Student: The target is a DNA-binding XRE family transcriptional regulator from Bacillales.

Target sequence: MSLGSTISKKRKSLKLSQEYVAEQLGVSRQAVSKWEKNQSEPSTLNLIKLADLFDSDIGELVSPSDNAEEQKDAKTQLDRGQKDIKM

Starting nanobody, numbered sequentially along the chain: EVQLVESGGGLVQPGGSLRLSCAASGFNIRGYIISWVRQAPGKGLEWVSYILSFLDLINYADSVKGRFTISRDNSKNTLYLQMNSLRAEDTASYYCARGLSLDPEKRVWGQGTLVTVSS

Co-folded model of the target and the binder:
Amino acid sequence: MSLGSTISKKRKSLKLSQEYVAEQLGVSRQAVSKWEKNQSEPSTLNLIKLADLFDSDIGELVSPSDNAEEQKDAKTQLDRGQKDIKM
Amino acid sequence: EVQLVESGGGLVQPGGSLRLSCAASGFNIRGYIISWVRQAPGKGLEWVSYILSFLDLINYADSVKGRFTISRDNSKNTLYLQMNSLRAEDTASYYCARGLSLDPEKRVWGQGTLVTVSS
Repeated sequence: MSLGSTISKKRKSLKLSQEYVAEQLGVSRQAVSKWEKNQSEPSTLNLIKLADLFDSDIGELVSPSDNAEEQKDAKTQLDRGQKDIKM
Repeated sequence: EVQLVESGGGLVQPGGSLRLSCAASGFNIRGYIISWVRQAPGKGLEWVSYILSFLDLINYADSVKGRFTISRDNSKNTLYLQMNSLRAEDTASYYCARGLSLDPEKRVWGQGTLVTVSS
């Protein structure tokens, strides 16, 4: 099963719209649509956000990125978001 | 059944140490973000640390950096939080949770383990 098909299937099983997923990740709905159609791939940060949003094992979605700089950028963005969370 | 169970809390003097455990069952912790979160008496939830083992991503809140360390034992599907140089303000119930959300209705949480730092 392709990455895009896996994203689409999981989103639909959770009854989430593409617009909602886009809003939660801070991307356009068109980006989500392209991912689901396998016309583009999410960045490492967006894969982490997708897995967290879907409450899913990230290893079941994709192989890890080999791009250390992209992983560093993803970590920085994730840490900033965590510091801003209020209960 | 998906379950998280915290243990290792107790009473400790300032400057002391404790190691908390978070034992997971029903899923493999390697592929999920697992967070340590704490709640001081009369306060809201505060994020402490997270790990996503699949990508070797680990981070800590500024208030605990240099004192707390996350680790894992793959054979036991268990995370640990080593807490050193404990302070009175570290007194809280400590929870591990699957995911980054602090909404208890949306995530798998343990029942917590109490850490009291007091003379």

Tutor: Every structure and binding outcome we discuss is computed, not measured.

Student: Binder Leu55, in CDR2, rests against target Ile48. How is p.Leu55Tyr predicted to fare compared with the starting design?

Tutor: It fares better and becomes the parent, the design we build on. Tyr55 keeps target Ile48 and adds Thr44, Ile58 and Gln71, although binder Leu100 stops packing against target Asp52. The larger ring probably covers more of this partly hydrophobic, helical surface.

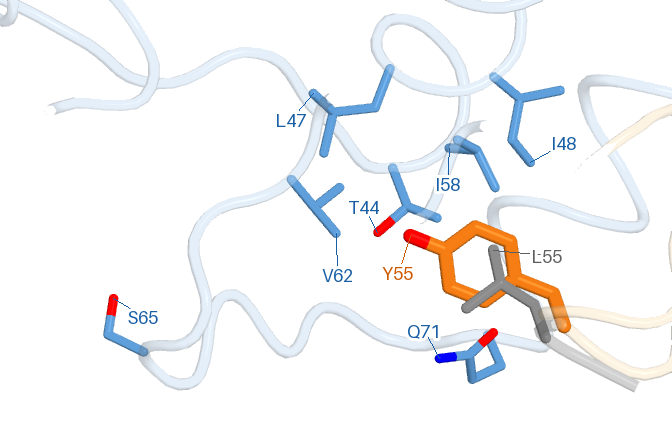
p.Leu55Tyr near target Thr44, Ile48, Ile58 and Gln71, with the old side chain gray, the new one orange and target residues blue. Only one of the repeated predictions is pictured each time, with dashes for its possible hydrogen bonds; the text follows the consensus of the predictions, so the two can differ.

Student: Take that tyrosine along with binder Leu102, which lies against target Met87 from CDR3. After p.Tyr55Thr+p.Leu102Met, how well is the binder expected to bind?

Tutor: Probably far less well, and it has no reliable placement on the target. Threonine seems too short to replace the ring, but the methionine may contribute too.

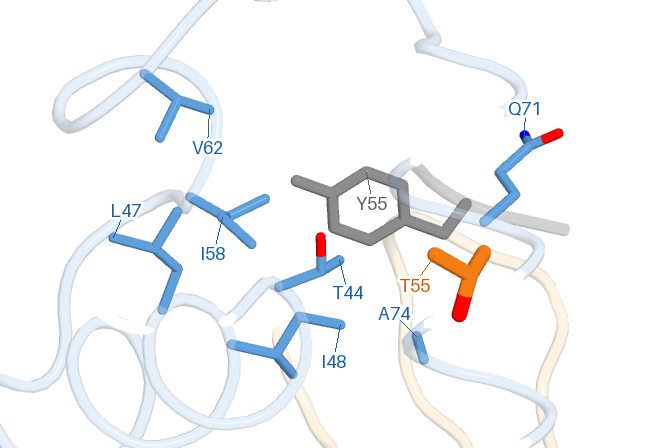
p.Tyr55Thr near target Thr44, Ile48, Ile58 and Gln71.

Student: Binder Gly99, in CDR3, only grazes target Asp52. If p.Gly99Arg were made, would predicted binding suffer?

Tutor: Yes, severely, with no convincing complex. A positive charge near an aspartate sounds attractive, but the loop may need glycine's small size or backbone freedom.

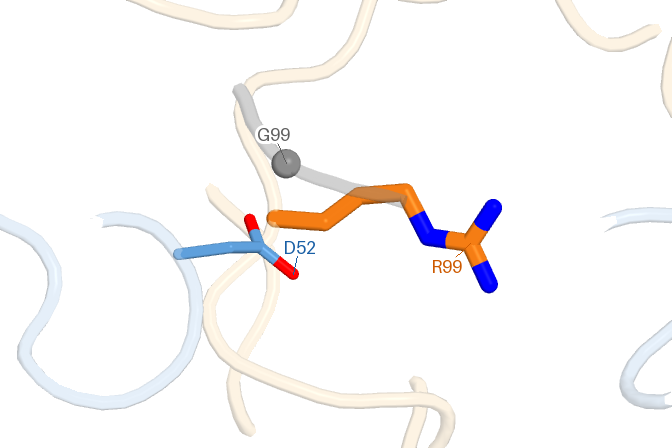
p.Gly99Arg overlaid on the parent's pose, near target Asp52.

Student: Binder Asn28, in CDR1, just brushes target Asp57, much as Gly99 does Asp52. How would modelled binding shift with p.Asn28Phe+p.Gly99Asp?

Tutor: It would likely weaken greatly, and the binding arrangement becomes uncertain. Aspartate replaces the glycine and brings like charge toward target Asp52, either of which could hurt. The phenylalanine's effect can't be separated out.

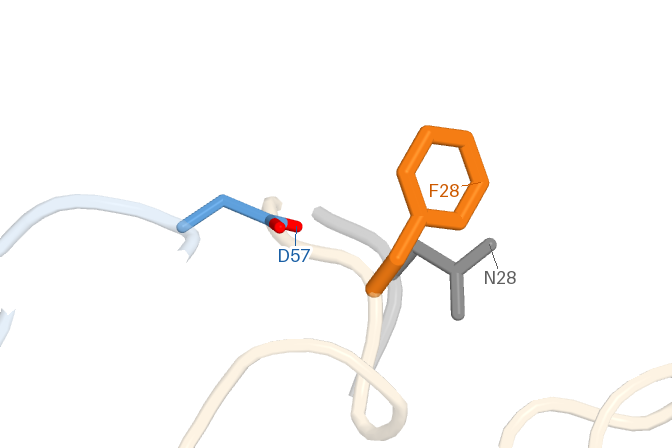
p.Asn28Phe near target Asp57.

Student: Does p.Gly99Asn, a neutral residue at that same glancing contact, undermine what the parent is predicted to do well?

Tutor: Yes, badly. Asn99 still hardly meets target Asp52, and the binder shifts. Its Tyr50 now packs against target Asp79, Arg107 hydrogen-bonds to the Lys86 backbone, and Trp109 meets Met87, without compensating. Since positive, negative and neutral replacements all accompany losses, size or loop shape seems more important than charge.

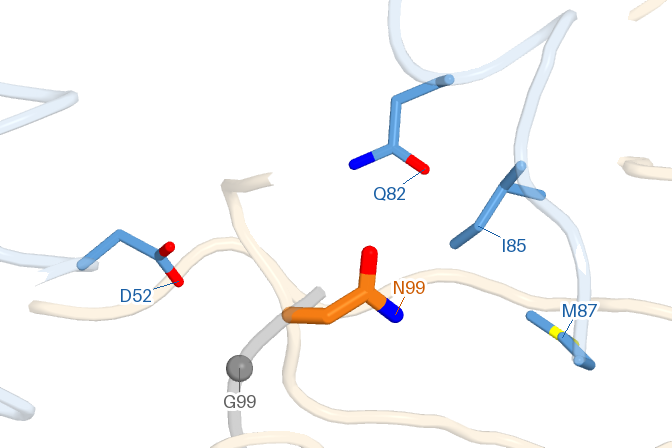
p.Gly99Asn near target Asp52, Gln82, Ile85 and Met87.

Student: Binder Gly31 makes a backbone-to-backbone hydrogen bond with target Ile58, binder Leu57 leans on target Lys75, and binder Arg107 skims target Asp55. What happens to predicted binding with p.Gly31Asn+p.Leu57Arg+p.Arg107Tyr?

Tutor: It gets much weaker, and no trustworthy pose emerges. Arg57 might be repelled by target Lys75, and Tyr107 removes a positive charge near an acidic patch, but no substitution can be singled out.

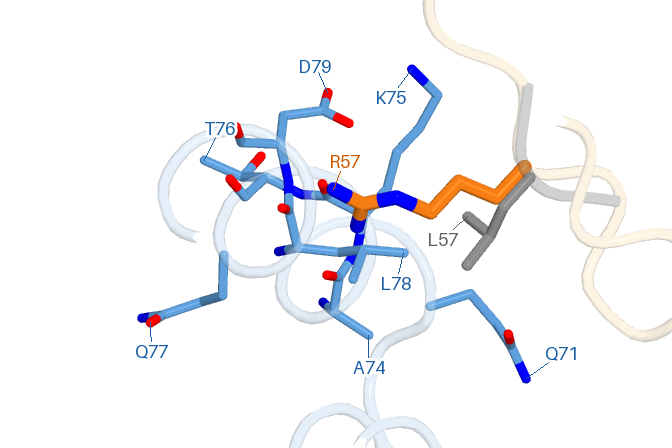
p.Leu57Arg overlaid on the parent's pose, near target Gln71, Ala74, Lys75 and Leu78.

Student: How does p.Leu57Phe, at that CDR2 contact with target Lys75, fare in the predictions?

Tutor: It fares better and is the new parent. Phe57 touches target Ile48, Gln71, Ala74 and Lys75, so its broad face probably fills the space between helices more fully. Binder Asp62 gains a salt bridge to target Lys83, though binder Lys65 also approaches that positive charge. Binder Leu102 picks up target Ile85, while Tyr55 loses target Ile58.

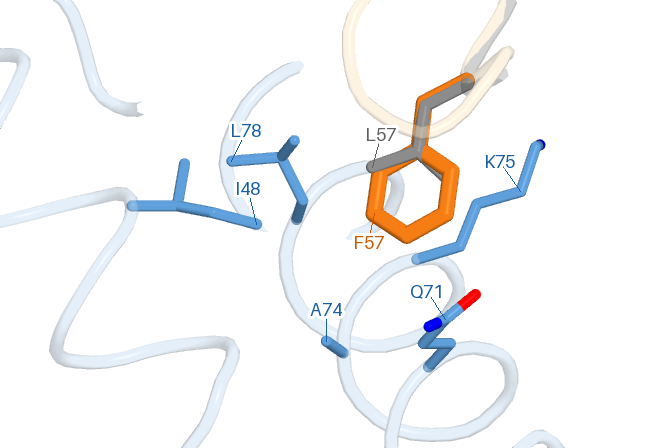
p.Leu57Phe near target Ile48, Gln71, Ala74, Lys75 and Leu78.

Student: Back in CDR1, binder Gly31 has its backbone bond to target Ile58. After p.Gly31Ala, what binding should we expect?

Tutor: Probably much poorer than before, with no dependable pose. Alanine can make the same backbone bond, so the contacts don't explain this. It may disturb the loop in this particular parent.

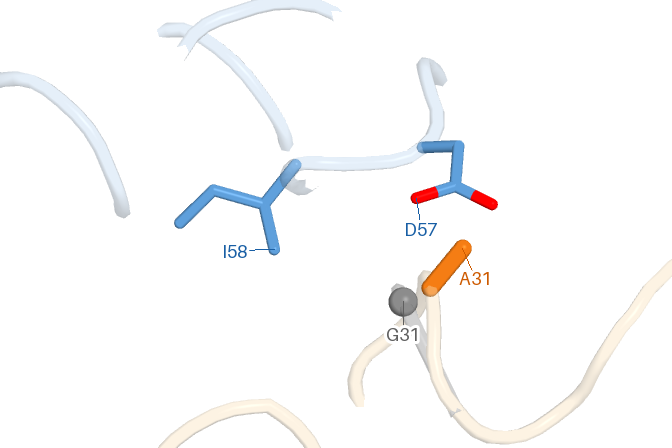
p.Gly31Ala overlaid on the parent's pose, near target Asp57 and Ile58.

Student: Pair that glycine with binder Phe57, which covers target Ile48, Gln71, Ala74 and Lys75. Would predicted binding suffer with p.Gly31Arg+p.Phe57Ile?

Tutor: Yes, greatly. Arg31 keeps the backbone bond and adds packing and a salt bridge with target Asp57, but Ile57 reaches only target Lys75 and Leu78. Binder Ile58 loses its backbone hydrogen bond to target Lys75, and the Asp62 salt bridge and Leu102 contact with target Ile85 also go. Losing the ring is a plausible cause, though it isn't isolated.

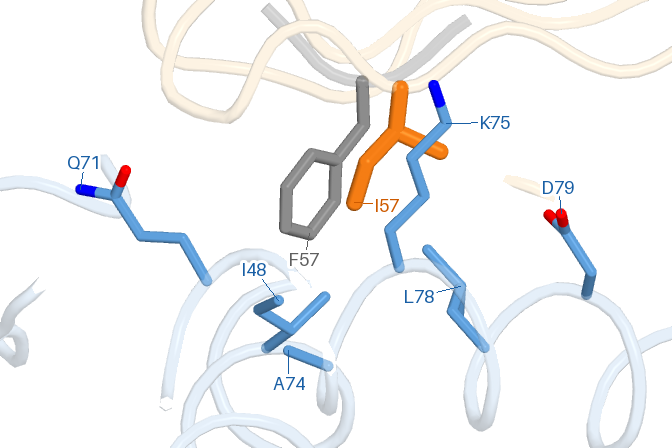
p.Phe57Ile near target Ile48, Gln71, Ala74, Lys75 and Leu78.

Student: Binder Tyr50, in CDR2, hydrogen-bonds to target Asp79 and packs against Leu78 and Gln82. Binder Gly99 grazes target Asp52, and Leu102 touches target Ile85. How would computed binding shift with p.Tyr50Phe+p.Gly99Pro+p.Leu102Ile?

Tutor: It would likely weaken sharply, leaving the pose in doubt. Phenylalanine lacks the hydroxyl for that hydrogen bond, proline restricts a position that seems to need glycine, and isoleucine branches differently from leucine. Any of these could matter.

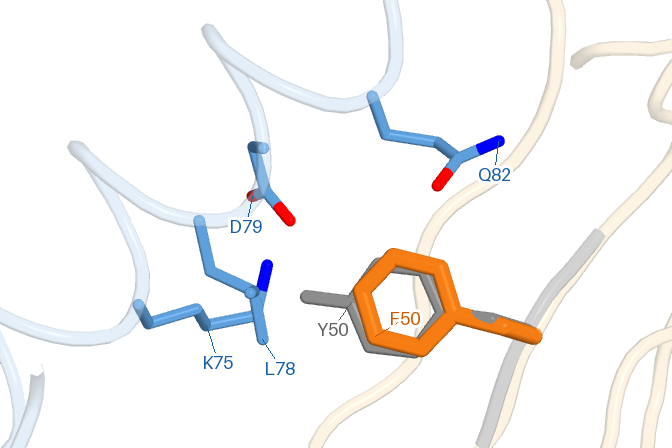
p.Tyr50Phe overlaid on the parent's pose, near target Lys75, Leu78, Asp79 and Gln82.

Student: Binder Tyr32, in CDR1, lies against target Ser56 and Asp57 and hydrogen-bonds to the latter's backbone. Does p.Tyr32Asn undermine the parent's predicted binding?

Tutor: Yes, heavily, and the binder finds no clear placement. Asparagine can form hydrogen bonds, but probably lacks the reach and flat surface to hold this target loop.

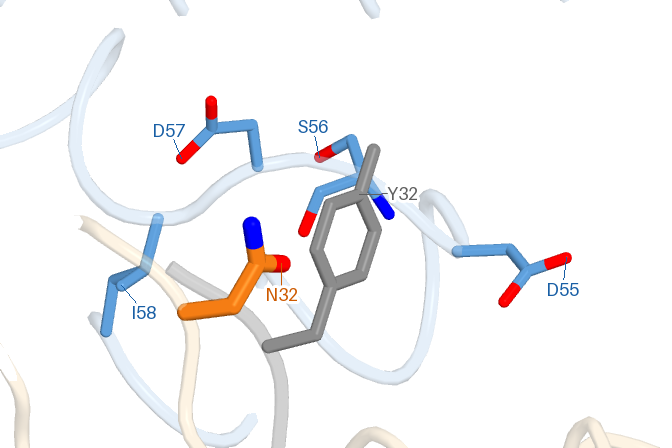
p.Tyr32Asn near target Asp55, Ser56, Asp57 and Ile58.

Student: Besides Gly31's backbone bond, binder Ile58 has one to target Lys75, and binder Asn59 packs against and hydrogen-bonds to target Asp79. What happens in the model with p.Gly31Arg+p.Ile58Asp+p.Asn59Tyr?

Tutor: Binding gets far weaker, with no credible complex. Changing two adjacent CDR2 residues may upset their hold on the target helix, but Arg31 could share the responsibility.

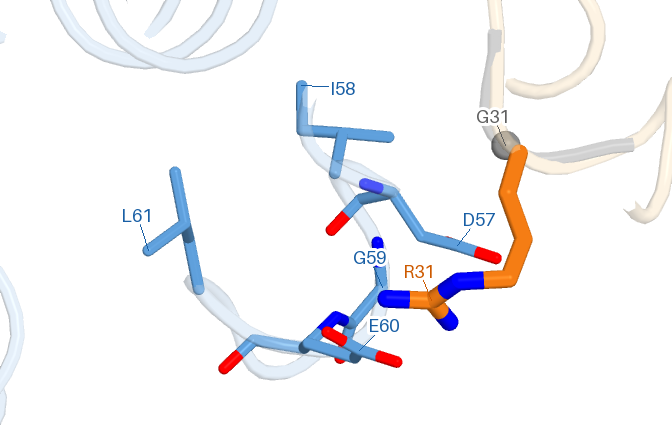
p.Gly31Arg overlaid on the parent's pose, near target Asp57, Ile58 and Gly59.

Student: Binder Pro104 and Glu105, in CDR3, have no lasting contact with the target. How is p.Pro104Arg+p.Glu105Arg predicted to fare?

Tutor: It fares better and takes over as parent. Neither arginine makes a stable contact, but binder Arg107 gains a hydrogen bond to the backbone of target Asp52, while Leu102 loses target Ile85. Added positive charge may suit the target's aspartates, or removing proline may let the loop settle differently.

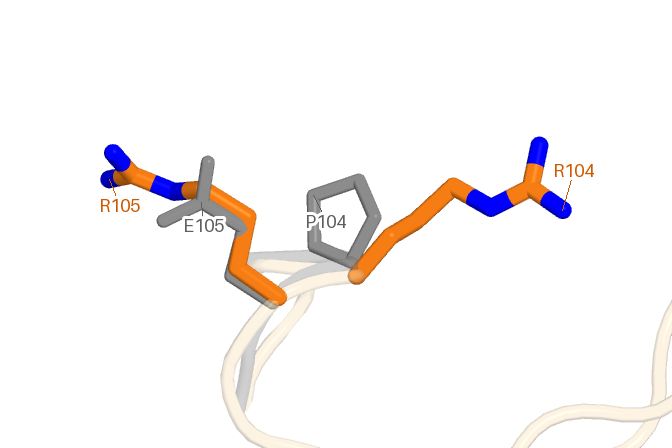
p.Pro104Arg+p.Glu105Arg, with no target residue near enough to draw.

Student: Binder Arg98, also in CDR3, forms a salt bridge with target Asp55. After p.Arg98Gly, how well is the design expected to bind?

Tutor: Probably far less well, and its pose becomes unreliable. Glycine removes the charge pair and may loosen the base of the loop, suggesting that Arg98 is an anchor.

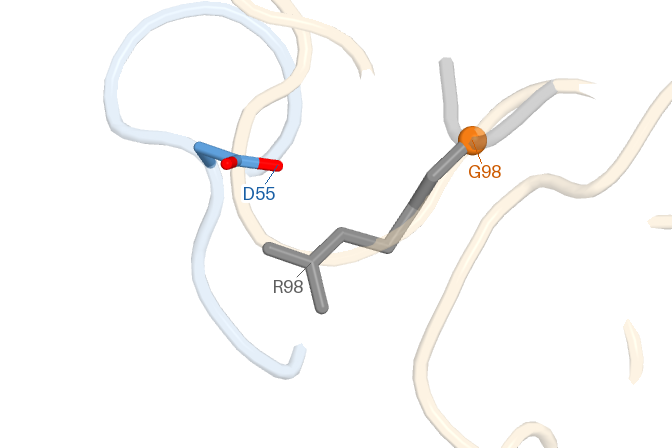
p.Arg98Gly overlaid on the parent's pose, near target Asp55.

Student: Binder Arg30, in CDR1, has no consistent partner on the target. If p.Arg30Tyr were made, would predicted binding suffer?

Tutor: No, it would hold about steady, and the parent stays. Tyr30 finds no partner either, so charge and aromatic bulk seem to matter little at this position.

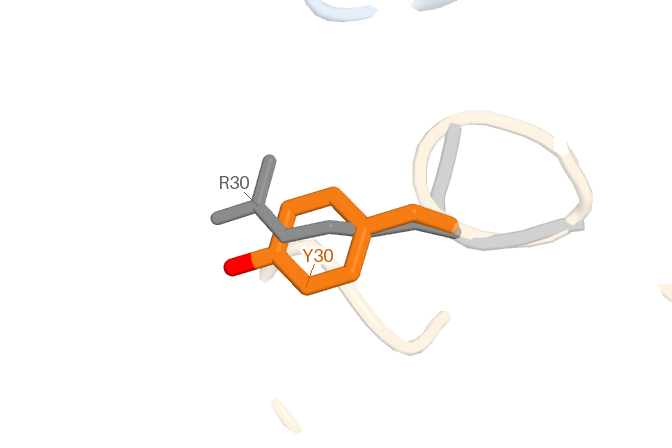
p.Arg30Tyr, with no target residue near enough to draw.

Student: Binder Ile29 in CDR1 and Ser101 in CDR3 make no regular target contact, while Gly31 bonds to the backbone of target Ile58. How would modelled binding shift with p.Ile29Leu+p.Gly31Ala+p.Ser101Lys?

Tutor: It would probably strengthen, and this variant becomes the parent. Leu29 makes no steady contact, while Ala31 keeps the backbone bond and packs against target Asp57. Lys101 hydrogen-bonds to target Gln24 and, through a backbone bond, to Asp52. In the framework, Val37 and Leu45 gain target Ile85, Trp47 gains Lys83, and Lys65 no longer crowds that lysine's charge.

Alanine alone was costly in an earlier parent, so its effect evidently depends on context. Leu29 might reshape CDR1, or Lys101 might compensate, but the credit belongs to the set.

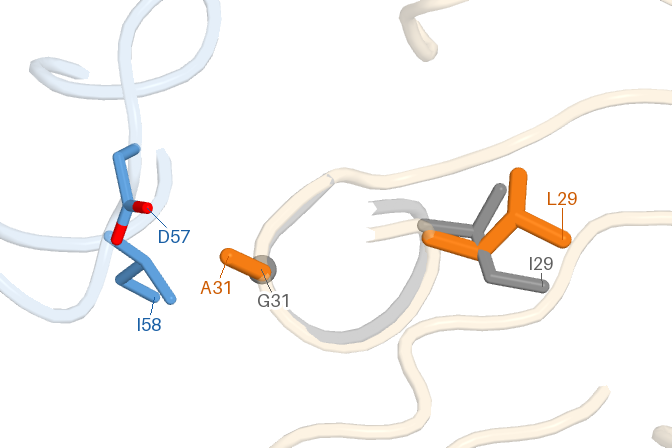
p.Ile29Leu+p.Gly31Ala near target Asp57 and Ile58.

Student: Binder Tyr55 now touches target Thr44, Ile48, Asp66 and Gln71, hydrogen-bonding to Asp66. Phe57 covers target Ile48, Gln71, Ala74, Lys75 and Leu78, and Lys101 has its bonds to Gln24 and Asp52. Does p.Tyr55Lys+p.Phe57Ile+p.Lys101Gly undermine predicted binding?

Tutor: Yes, drastically, and no well-defined complex remains. Removing both rings and the lysine side chain probably weakens two parts of the interface at once, though their shares are unknown.

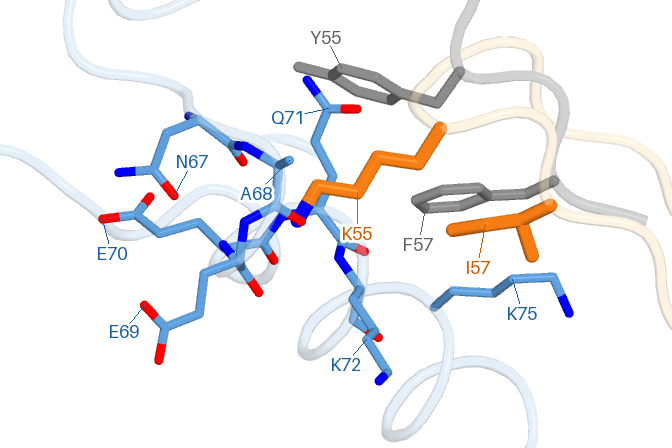
p.Tyr55Lys+p.Phe57Ile overlaid on the parent's pose, near target Asn67, Gln71, Lys72 and Lys75.

Student: Which design comes out best overall?

Tutor: The one carrying p.Ile29Leu+p.Gly31Ala+p.Leu55Tyr+p.Leu57Phe+p.Ser101Lys+p.Pro104Arg+p.Glu105Arg. It is predicted to bind far better than the start, with a confidently modelled interface.

Final sequence: EVQLVESGGGLVQPGGSLRLSCAASGFNLRAYIISWVRQAPGKGLEWVSYILSFYDFINYADSVKGRFTISRDNSKNTLYLQMNSLRAEDTASYYCARGLKLDRRKRVWGQGTLVTVSS

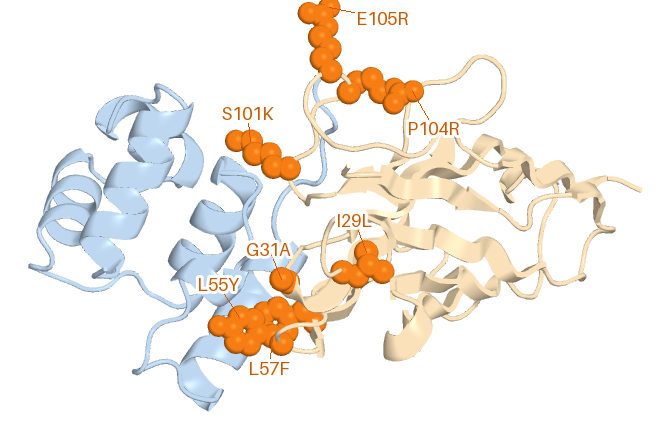
The whole final complex, with the target pale blue, the binder pale orange and side chains that differ from the start as orange spheres.

Student: So what does this target want from a binder?

Tutor: The predictions favor aromatic side chains at binder positions 55 and 57, spreading over target Ile48 and the helix bearing Gln71 and Lys75. Nearby, binder Leu52 and Phe54 add hydrophobic packing, and Tyr50 offers a hydrogen bond to target Asp79. In CDR1, they favor Tyr32 against target Ser56 and Asp57, with position 31 bonding to the backbone of target Ile58.

They also favor a positively charged CDR3. Binder Arg98 pairs with target Asp55, Arg107 with Asp52 and Asp55, and Lys101 reaches Gln24. In the final model, binder Leu102, Arg104, Arg105 and hydrophobic framework residues also hold the target's tail, from Ile85 to Met87.

They argue against replacing binder Gly99, shortening Tyr32 or Arg98, or giving up the rings at 55 and 57, though those rings were only removed alongside other substitutions. Position 30 appears tolerant, whereas alanine at 31 is supported only together with Leu29 and Lys101.